# Nanobody mutations against an Agaricales CoA-binding domain-containing protein

The target is a CoA-binding domain-containing protein from Agaricales, or possibly one domain of it.

Target sequence: MTVTTSAMEKQEKFLASPFFAVVGVSNDESKWASKVLKWYKDRHLPVTPVHAREKEIQGMRTVRSISDLPNPSQTSISIITAPYVTLSILKQAKGLNVPAIWLQPGSEDELVIKYITENSLSDRVLYGGPCILKEGPRIVNQQLFEETYKHWAM

Starting nanobody, numbered sequentially rather than by an antibody scheme: QVQLQESGGGLVQPGGSLTLSCAASGYTFSNNVMGWFRQAPGKENEGVAAISANSILFTYADSVKGRFTISRDNAKDTVYLRMNSLKPEDTAIYYCASSGLDFATRKLIDYWGQGTQVTVSS

A model of the two together, with the target as the first chain:
């Protein structure tokens, strides 16, 4: 029997991660990647922006690549990059055992999707349209409510 | 500095109604779970109701289901408890509570108000 991980289950696993990173972000606040980084920041989720040259984005220290993350195997990654860059990042992420990856809309093409399926990454990579800015608030609110319910013994 | 300030308590006859308010300041209210607790004399603190940040999820103590309604207005940073069909056993100090992730520890941290007295008596 084959077990298939639903898109909802992948979103929940992603957002339950102990650490996060955002790749494709810059200090240009008009860009979608900056809005994604701000979304993490506003919720006090532990997030690291990844940028090859900037040392600070939105008041947070950067790392130059995902290999420079303190704990890559405990860090789930939001990717907002052109597809050929996304492919490069996925190859690095596979080698680092990154547990979950969220491709924002526009970050994948047929070659990226082919790589995902051929390398057994389908269970930990979100692609095909879901946007963390649309889906994330509901899931984070549900997770926080469940944790609070237990914490308050209600 | 985080502050939660309750208002709207008072003396009411059995069967009456009262609405409590709790105004929040000093943090991002719209991302936190909000709740109401109560403590009657000689009893332990009891959870009454809780509401998720987006107002979609609720819970109520069995003793208040159908009589109390929790709501929130994130634009005003305020949570409410509408209490109908009040009974003498609802007499207690009512506390507003907030739970959310702490920036430094990334664990849940609670904030509590000072309380407002509700007395249901003939």
């Amino acid at each position: 029997m084959t077990v298939t991980t639903s898109a909802m289950e992948k979103q929940e696993k992603f957002l339950a991660s102990p650490f996060f990173a955002v790749v494709g972000v810059s200090n240009d606040e008009s860009k979608w990647a900056s809005k994604v980084l701000k979304w993490y920041k506003d919720r006090h989720l532990p997030v690291t922006p990844v940028h090859a040259r900037e040392k600070e984005i939105q008041g947070m220290r950067t790392v130059r690549s995902i290999s420079d993350l303190p704990n890559p195997s405990q860090t789930s990654i939001s990717i907002i990059t052109a597809p050929y860059v996304t492919l490069s990042i996925l190859k690095q992420a596979k080698g680092l055992n990154v547990p979950a990856i969220w491709l924002q809309p526009g970050s994948e093409d047929e070659l990226v999707i082919k790589y995902i399926t051929e390398n057994s990454l389908s269970d930990r990579v979100l692609y095909g349209g879901p946007c963390i800015l649309k889906e994330g608030p509901r899931i984070v609110n549900q997770q926080l409510f469940e944790e609070t319910y237990k914490h308050w013994a209600m | 500095q985080v502050q939660l300030q309750e208002s709207g308590g008072g003396l009411v006859q059995p069967g009456g109604s009262l609405t409590l308010s709790c105004a929040a300041s000093g943090y991002t209210f719209s991302n936190n779970v909000m709740g109401w607790f109560r403590q009657a004399p000689g009893k332990e603190n009891e959870g009454v109701a809780a509401i998720s940040a987006n107002s979609i999820l609720f819970t109520y103590a069995d003793s208040v289901k159908g009589r109390f309604t929790i709501s929130r207005d994130n634009a005003k940073d305020t949570v409410y408890l509408r209490m109908n069909s009040l009974k003498p056993e609802d007499t207690a100090i009512y506390y507003c509570a907030s739970s959310g992730l702490d920036f430094a520890t990334r664990k849940l941290i609670d904030y509590w108000g000072q309380g407002t007295q509700v007395t249901v008596s003939s």

All structures and binding outcomes here are a model's predictions, not assay measurements.

## CDR3, CDR2 and the target's C-terminal helix

A104Y, in the binder's CDR3, ranks better than the starting design and becomes the parent. Neither alanine nor tyrosine holds a steady contact with the target here. Nearby, binder L101 gains packing and a backbone hydrogen bond with target H44, so the tyrosine may act indirectly, by changing how the loop sits.

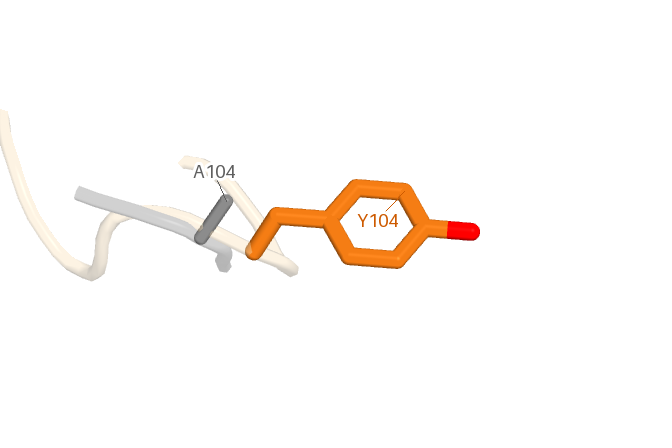
A104Y, with no target residue near enough to draw; close-ups show the old side chain in gray, the new one in orange and target residues in blue. These views use one predicted model apiece and draw its polar contacts as dashes; the text follows the consensus of the predictions, so the two can differ.

L108F, also in CDR3, ranks far lower than the parent. The leucine lies against target E147 and H151, and phenylalanine keeps both while adding T148. Binder F103 reaches target P46, but binder A50 loses target W152, binder S99 loses target T148, and the new L101 hydrogen bond disappears. The larger ring may unsettle its neighbors.

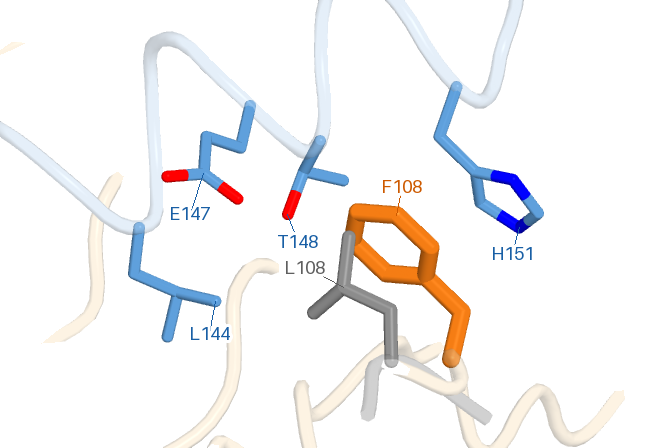
L108F beside target L144, E147, T148 and H151.

The CDR2 pair F58L+T59M ranks about level with the parent and is not kept. Binder position 58 only grazes target F145 with either side chain. Binder T59 packs against target F145 and Y149, whereas methionine retains just Y149. Elsewhere, binder T28 picks up target H44.

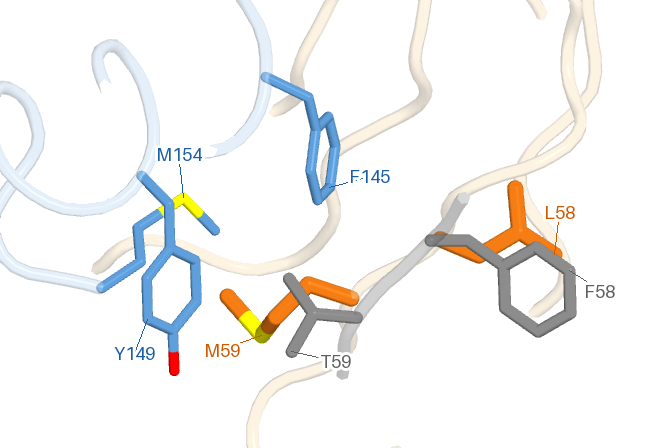
F58L+T59M with target F145, Y149 and M154.

R106F, in CDR3, is predicted to weaken binding greatly. The parent's arginine rests against target H44 and hydrogen-bonds to its backbone, while the variant cannot be placed with confidence. A phenyl ring offers packing surface but no hydrogen-bond donor, which may make it a poor partner for this target loop.

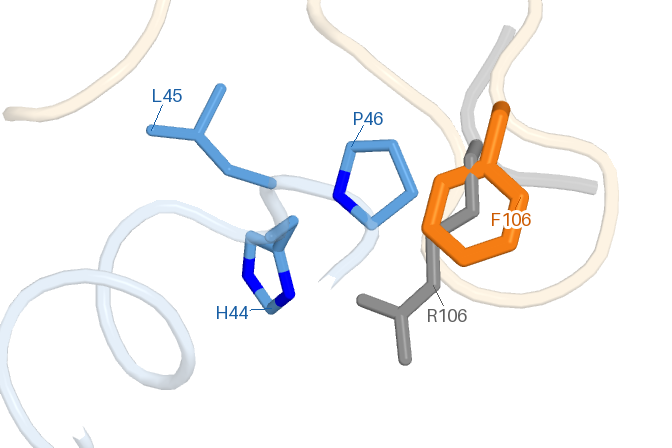
R106F next to target H44, L45 and P46.

A97L, at the base of CDR3, ranks worse. Both side chains touch target W152, but with leucine the hydrogen bond to that tryptophan passes from binder D110 to binder S99. Binder S99 and L101 also lose their packing against target T148 and H44, respectively. Extra bulk probably disturbs the fit around the indole ring.

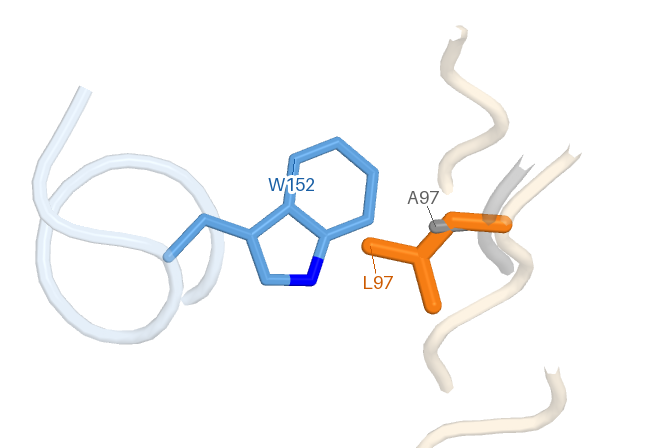
A97L and target W152.

With R106M, the ranking falls far below the parent's. Arginine's packing and hydrogen bond at target H44 give way to an uncertain binding geometry. Methionine is long and flexible like arginine, which suggests that reach cannot replace the charged, hydrogen-bonding tip.

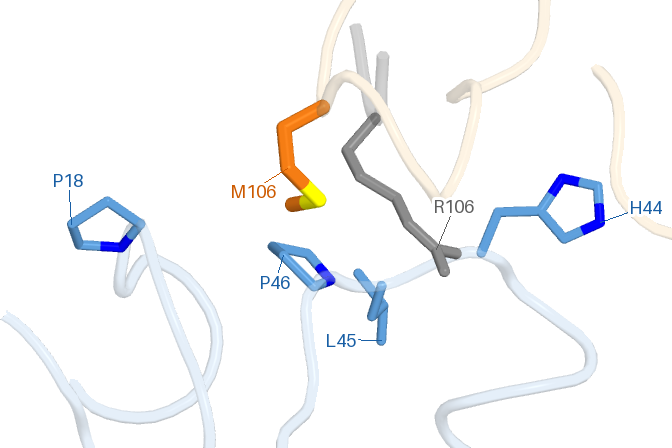
R106M, overlaid on the parent's pose, with target P18, H44, L45 and P46.

## CDR1 and CDR2 beside target L144 and F145

I51M, in CDR2, leaves the ranking essentially unchanged, and the parent stays. Either hydrophobic side chain makes only glancing contact with target F145, which may explain the tolerance. Binder S99 gains a hydrogen bond to target T148, while binder A50 and D110 stop packing against target F145 and H151, respectively.

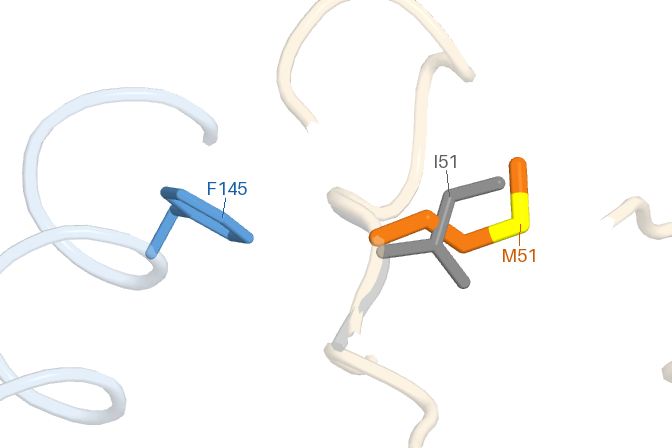
I51M near target F145.

N32H, in CDR1, ranks much the same as the parent and is not carried forward. The asparagine just brushes target L144, and histidine has no lasting target contact. Binder L101 and R106 both lose their packing against target H44 at no evident cost.

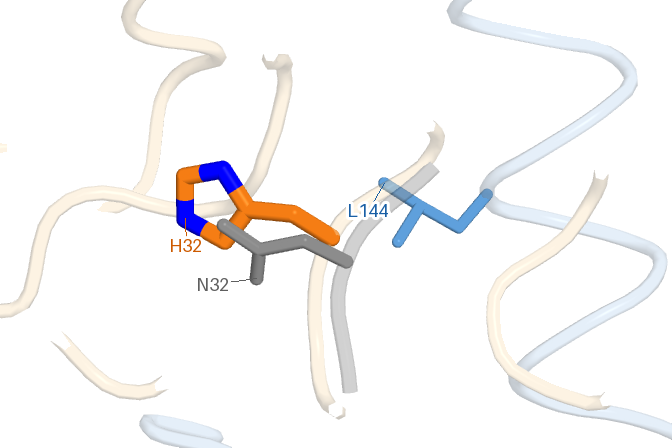
N32H near target L144.

## Around target W152 and the H44 loop

D110H, in CDR3, ranks far worse. The aspartate packs against target H151 and W152 and hydrogen-bonds to both, whereas the histidine variant has no reliably modelled pose. A compact carboxylate suits the ring NH groups of those target residues, and a bulkier, mostly neutral imidazole probably cannot reproduce the arrangement.

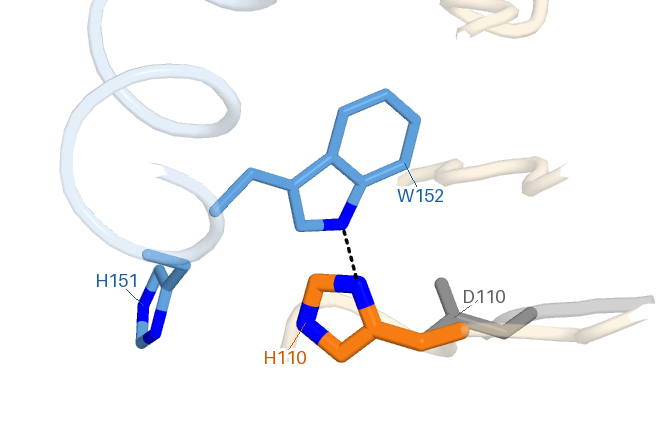
D110H with target H151 and W152.

R106V ranks lower than the parent. Valine touches target P46 in place of arginine's packing and hydrogen bond at H44, and binder L101 also stops packing against that histidine. The missing donor is again a plausible cause. The drop is smaller than with phenylalanine or methionine, perhaps because the short side chain finds another place to rest.

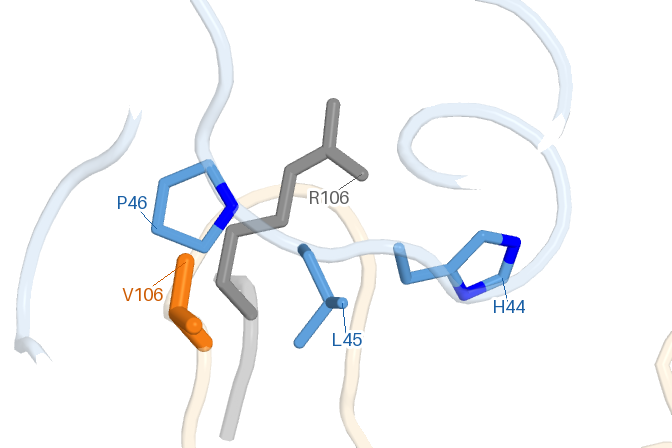
R106V alongside target H44, L45 and P46.

Predicted binding is much weaker with R106E. Where arginine engages target H44, glutamate yields no dependable placement. It is polar, but it reverses the charge and cannot donate a hydrogen bond to a backbone carbonyl, so polarity alone appears insufficient here.

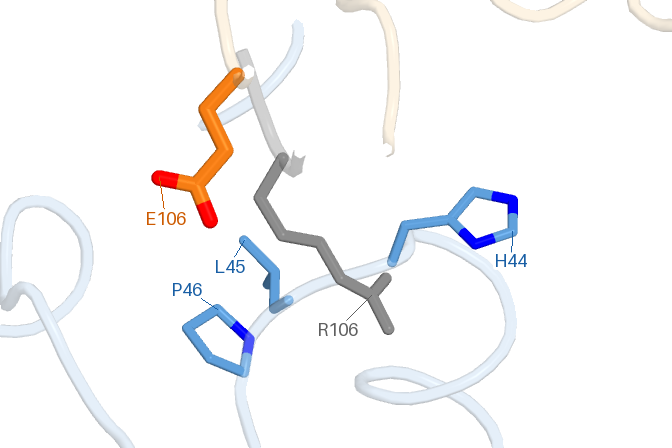
R106E with the target loop residues H44, L45 and P46.

A50F+A53N, in CDR2, ranks worse. At binder position 50, phenylalanine keeps alanine's contacts with target F145 and W152 but trades M154 for Y149. At position 53, asparagine turns a marginal contact with target N141 into packing and a hydrogen bond. Binder S99 loses target T148. Crowding by the new ring is possible, but neither mutation is tested alone.

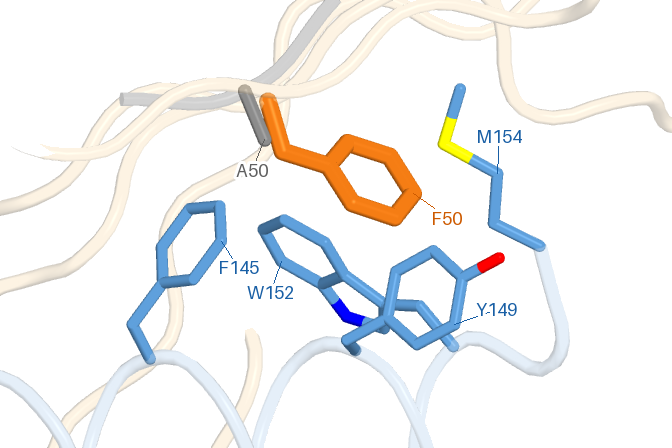
A50F among target F145, Y149, W152 and M154.

S99R, in CDR3, is predicted to strengthen binding and joins A104Y in the parent. Serine packs against target T148 and W152. Arginine keeps both, forms a salt bridge with target E147, and adds packing and a hydrogen bond at target H151. Its length and charge seem to suit this partly acidic helix face. Meanwhile, binder L108 shifts from target H151 to L144, binder A50 loses target F145, and binder L101 gives up its backbone hydrogen bond to target H44.

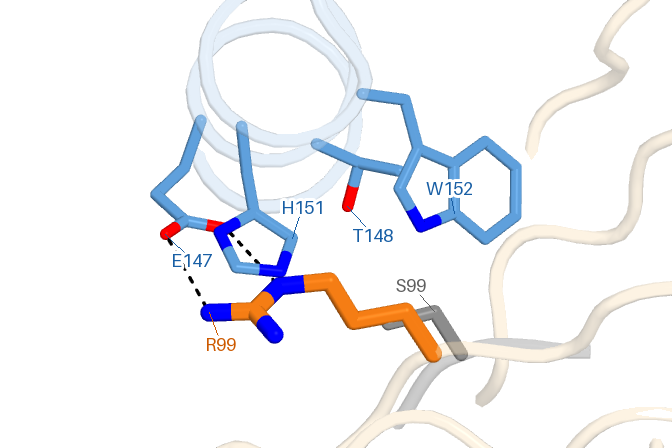
S99R with target E147, T148, H151 and W152.

## Polar contacts at target D42, N141 and E147

N31D, in CDR1, ranks far below the new parent. Asparagine hydrogen-bonds to the backbone of target D42, whereas aspartate merely skims target L144. Binder L101 also loses contact with target L45. The two side chains are nearly the same size, so the likely problem is replacing an amide donor with a negative charge near an acidic residue.

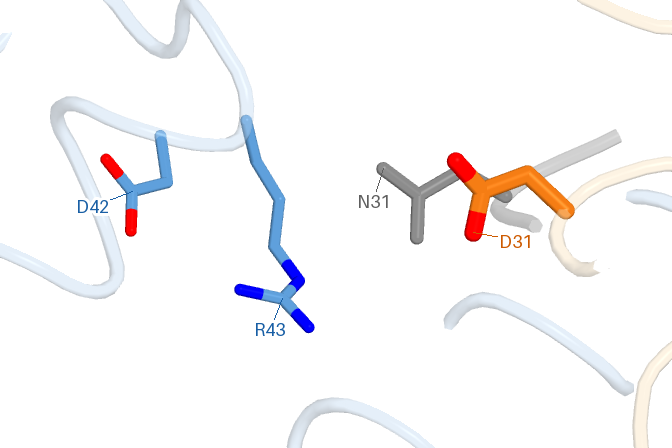
N31D beside target D42 and R43.

N54D+F103Y, spanning CDR2 and CDR3, ranks higher, and both mutations enter the parent. Binder D54 keeps asparagine's packing against target N141 and adds a hydrogen bond, a natural pairing of carboxylate and amide. Binder Y103 lies against target H44 as phenylalanine does. The new bond is the visible difference, but the gain cannot be assigned to either mutation alone.

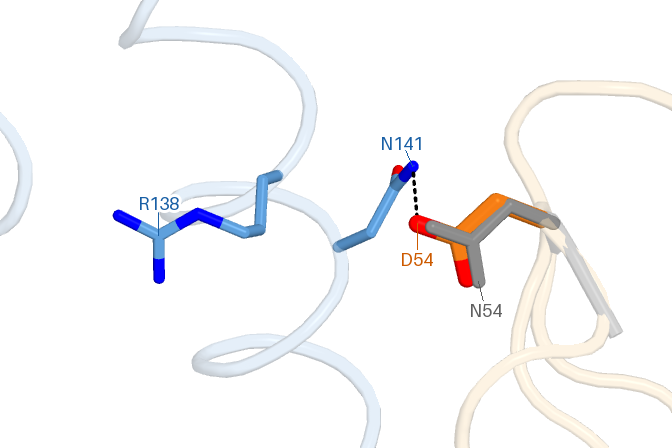
N54D with target R138 and N141.

N31G lowers the ranking sharply. Glycine loses the hydrogen bond to the target D42 backbone and has only a faint contact with target L144, while binder R106 stops packing against target H44. Since glycine introduces no charge, the missing amide is the simplest explanation shared with N31D.

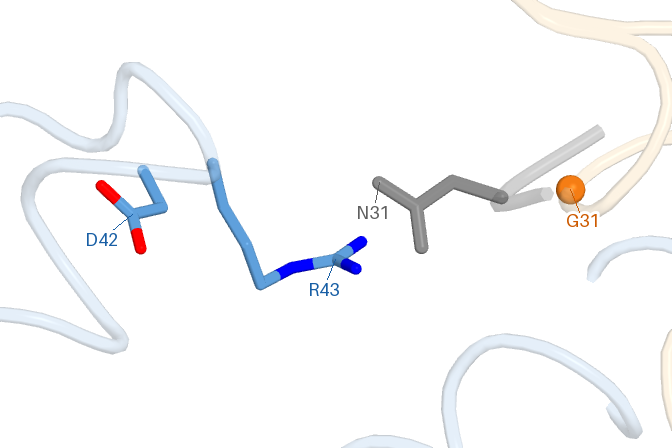
N31G beside target D42 and R43.

The variant N31D+R99S ranks far worse than the parent. Binder D31 exchanges the backbone bond at target D42 for a salt bridge with target R43. Binder S99 retains target T148 and W152 but lacks arginine's links to E147 and H151. Binder L108 regains target H151, while binder L101 and R106 lose their packing against the target's H44 loop. The new salt bridge evidently does not make up for the losses.

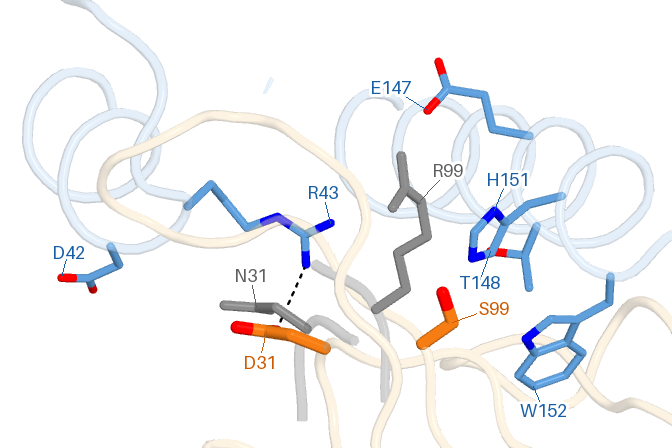
N31D+R99S with target D42, R43, E147, T148, H151 and W152.

R99S alone makes little difference to the ranking, and the parent keeps R99. Serine again holds target T148 and W152 without the links to E147 and H151. Binder L101 loses target L45 but recovers its backbone bond to H44, binder L108 moves from target L144 to H151, and binder D110 packs against target W152. These shifts may compensate, so arginine's advantage appears to depend on the surrounding sequence. The result also points to N31D as the main liability in N31D+R99S.

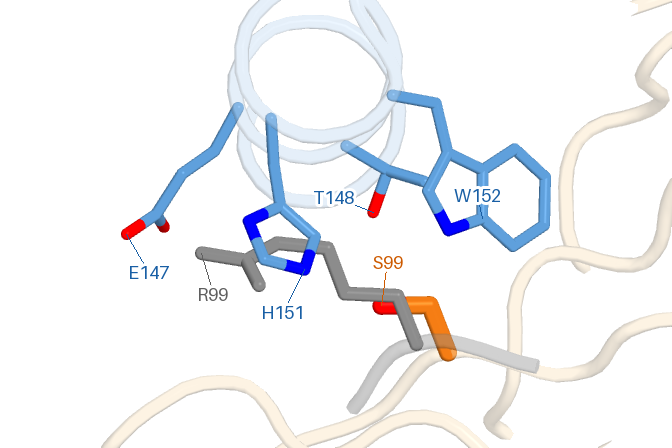
R99S with target E147, T148, H151 and W152.

## The whole interface

The best design overall carries N54D+S99R+F103Y+A104Y. It ranks far better than the start, and its interface is predicted with confidence.

Final sequence: QVQLQESGGGLVQPGGSLTLSCAASGYTFSNNVMGWFRQAPGKENEGVAAISADSILFTYADSVKGRFTISRDNAKDTVYLRMNSLKPEDTAIYYCASRGLDYYTRKLIDYWGQGTQVTVSS

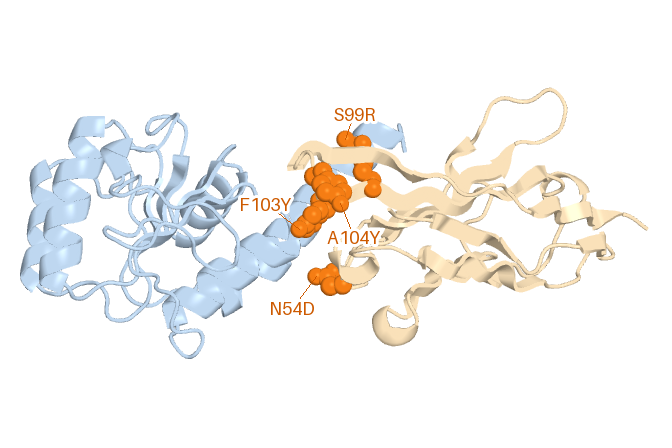
The final complex, with the target in pale blue, the binder in pale orange and side chains that differ from the start as orange spheres.

The predictions favor a binder that fits closely along the target's C-terminal helix. Binder V33, F37, A50 and A97 surround target W152, while binder V33, S52, L57 and T59 cover target F145. Small side chains are preferred at binder position 97 and possibly 50, and leucine is preferred to phenylalanine at 108.

Around this core, the predictions favor specific polar groups: the amide of binder N31 for the target D42 backbone, binder R106 for the target H44 backbone, and the carboxylate of binder D110 for target H151 and W152. They also favor binder Y104, despite its lack of steady contact, and D54 with Y103 as a pair. Binder R99 complements target E147, though serine does about as well in the final sequence. Peripheral binder positions 32, 51 and 58 tolerate the mutations tried.

The changes to avoid, on these predictions, are added bulk against the target helix and replacement of the hydrogen-bonding side chains at binder positions 31, 106 and 110, even when the substitute makes a new contact of its own.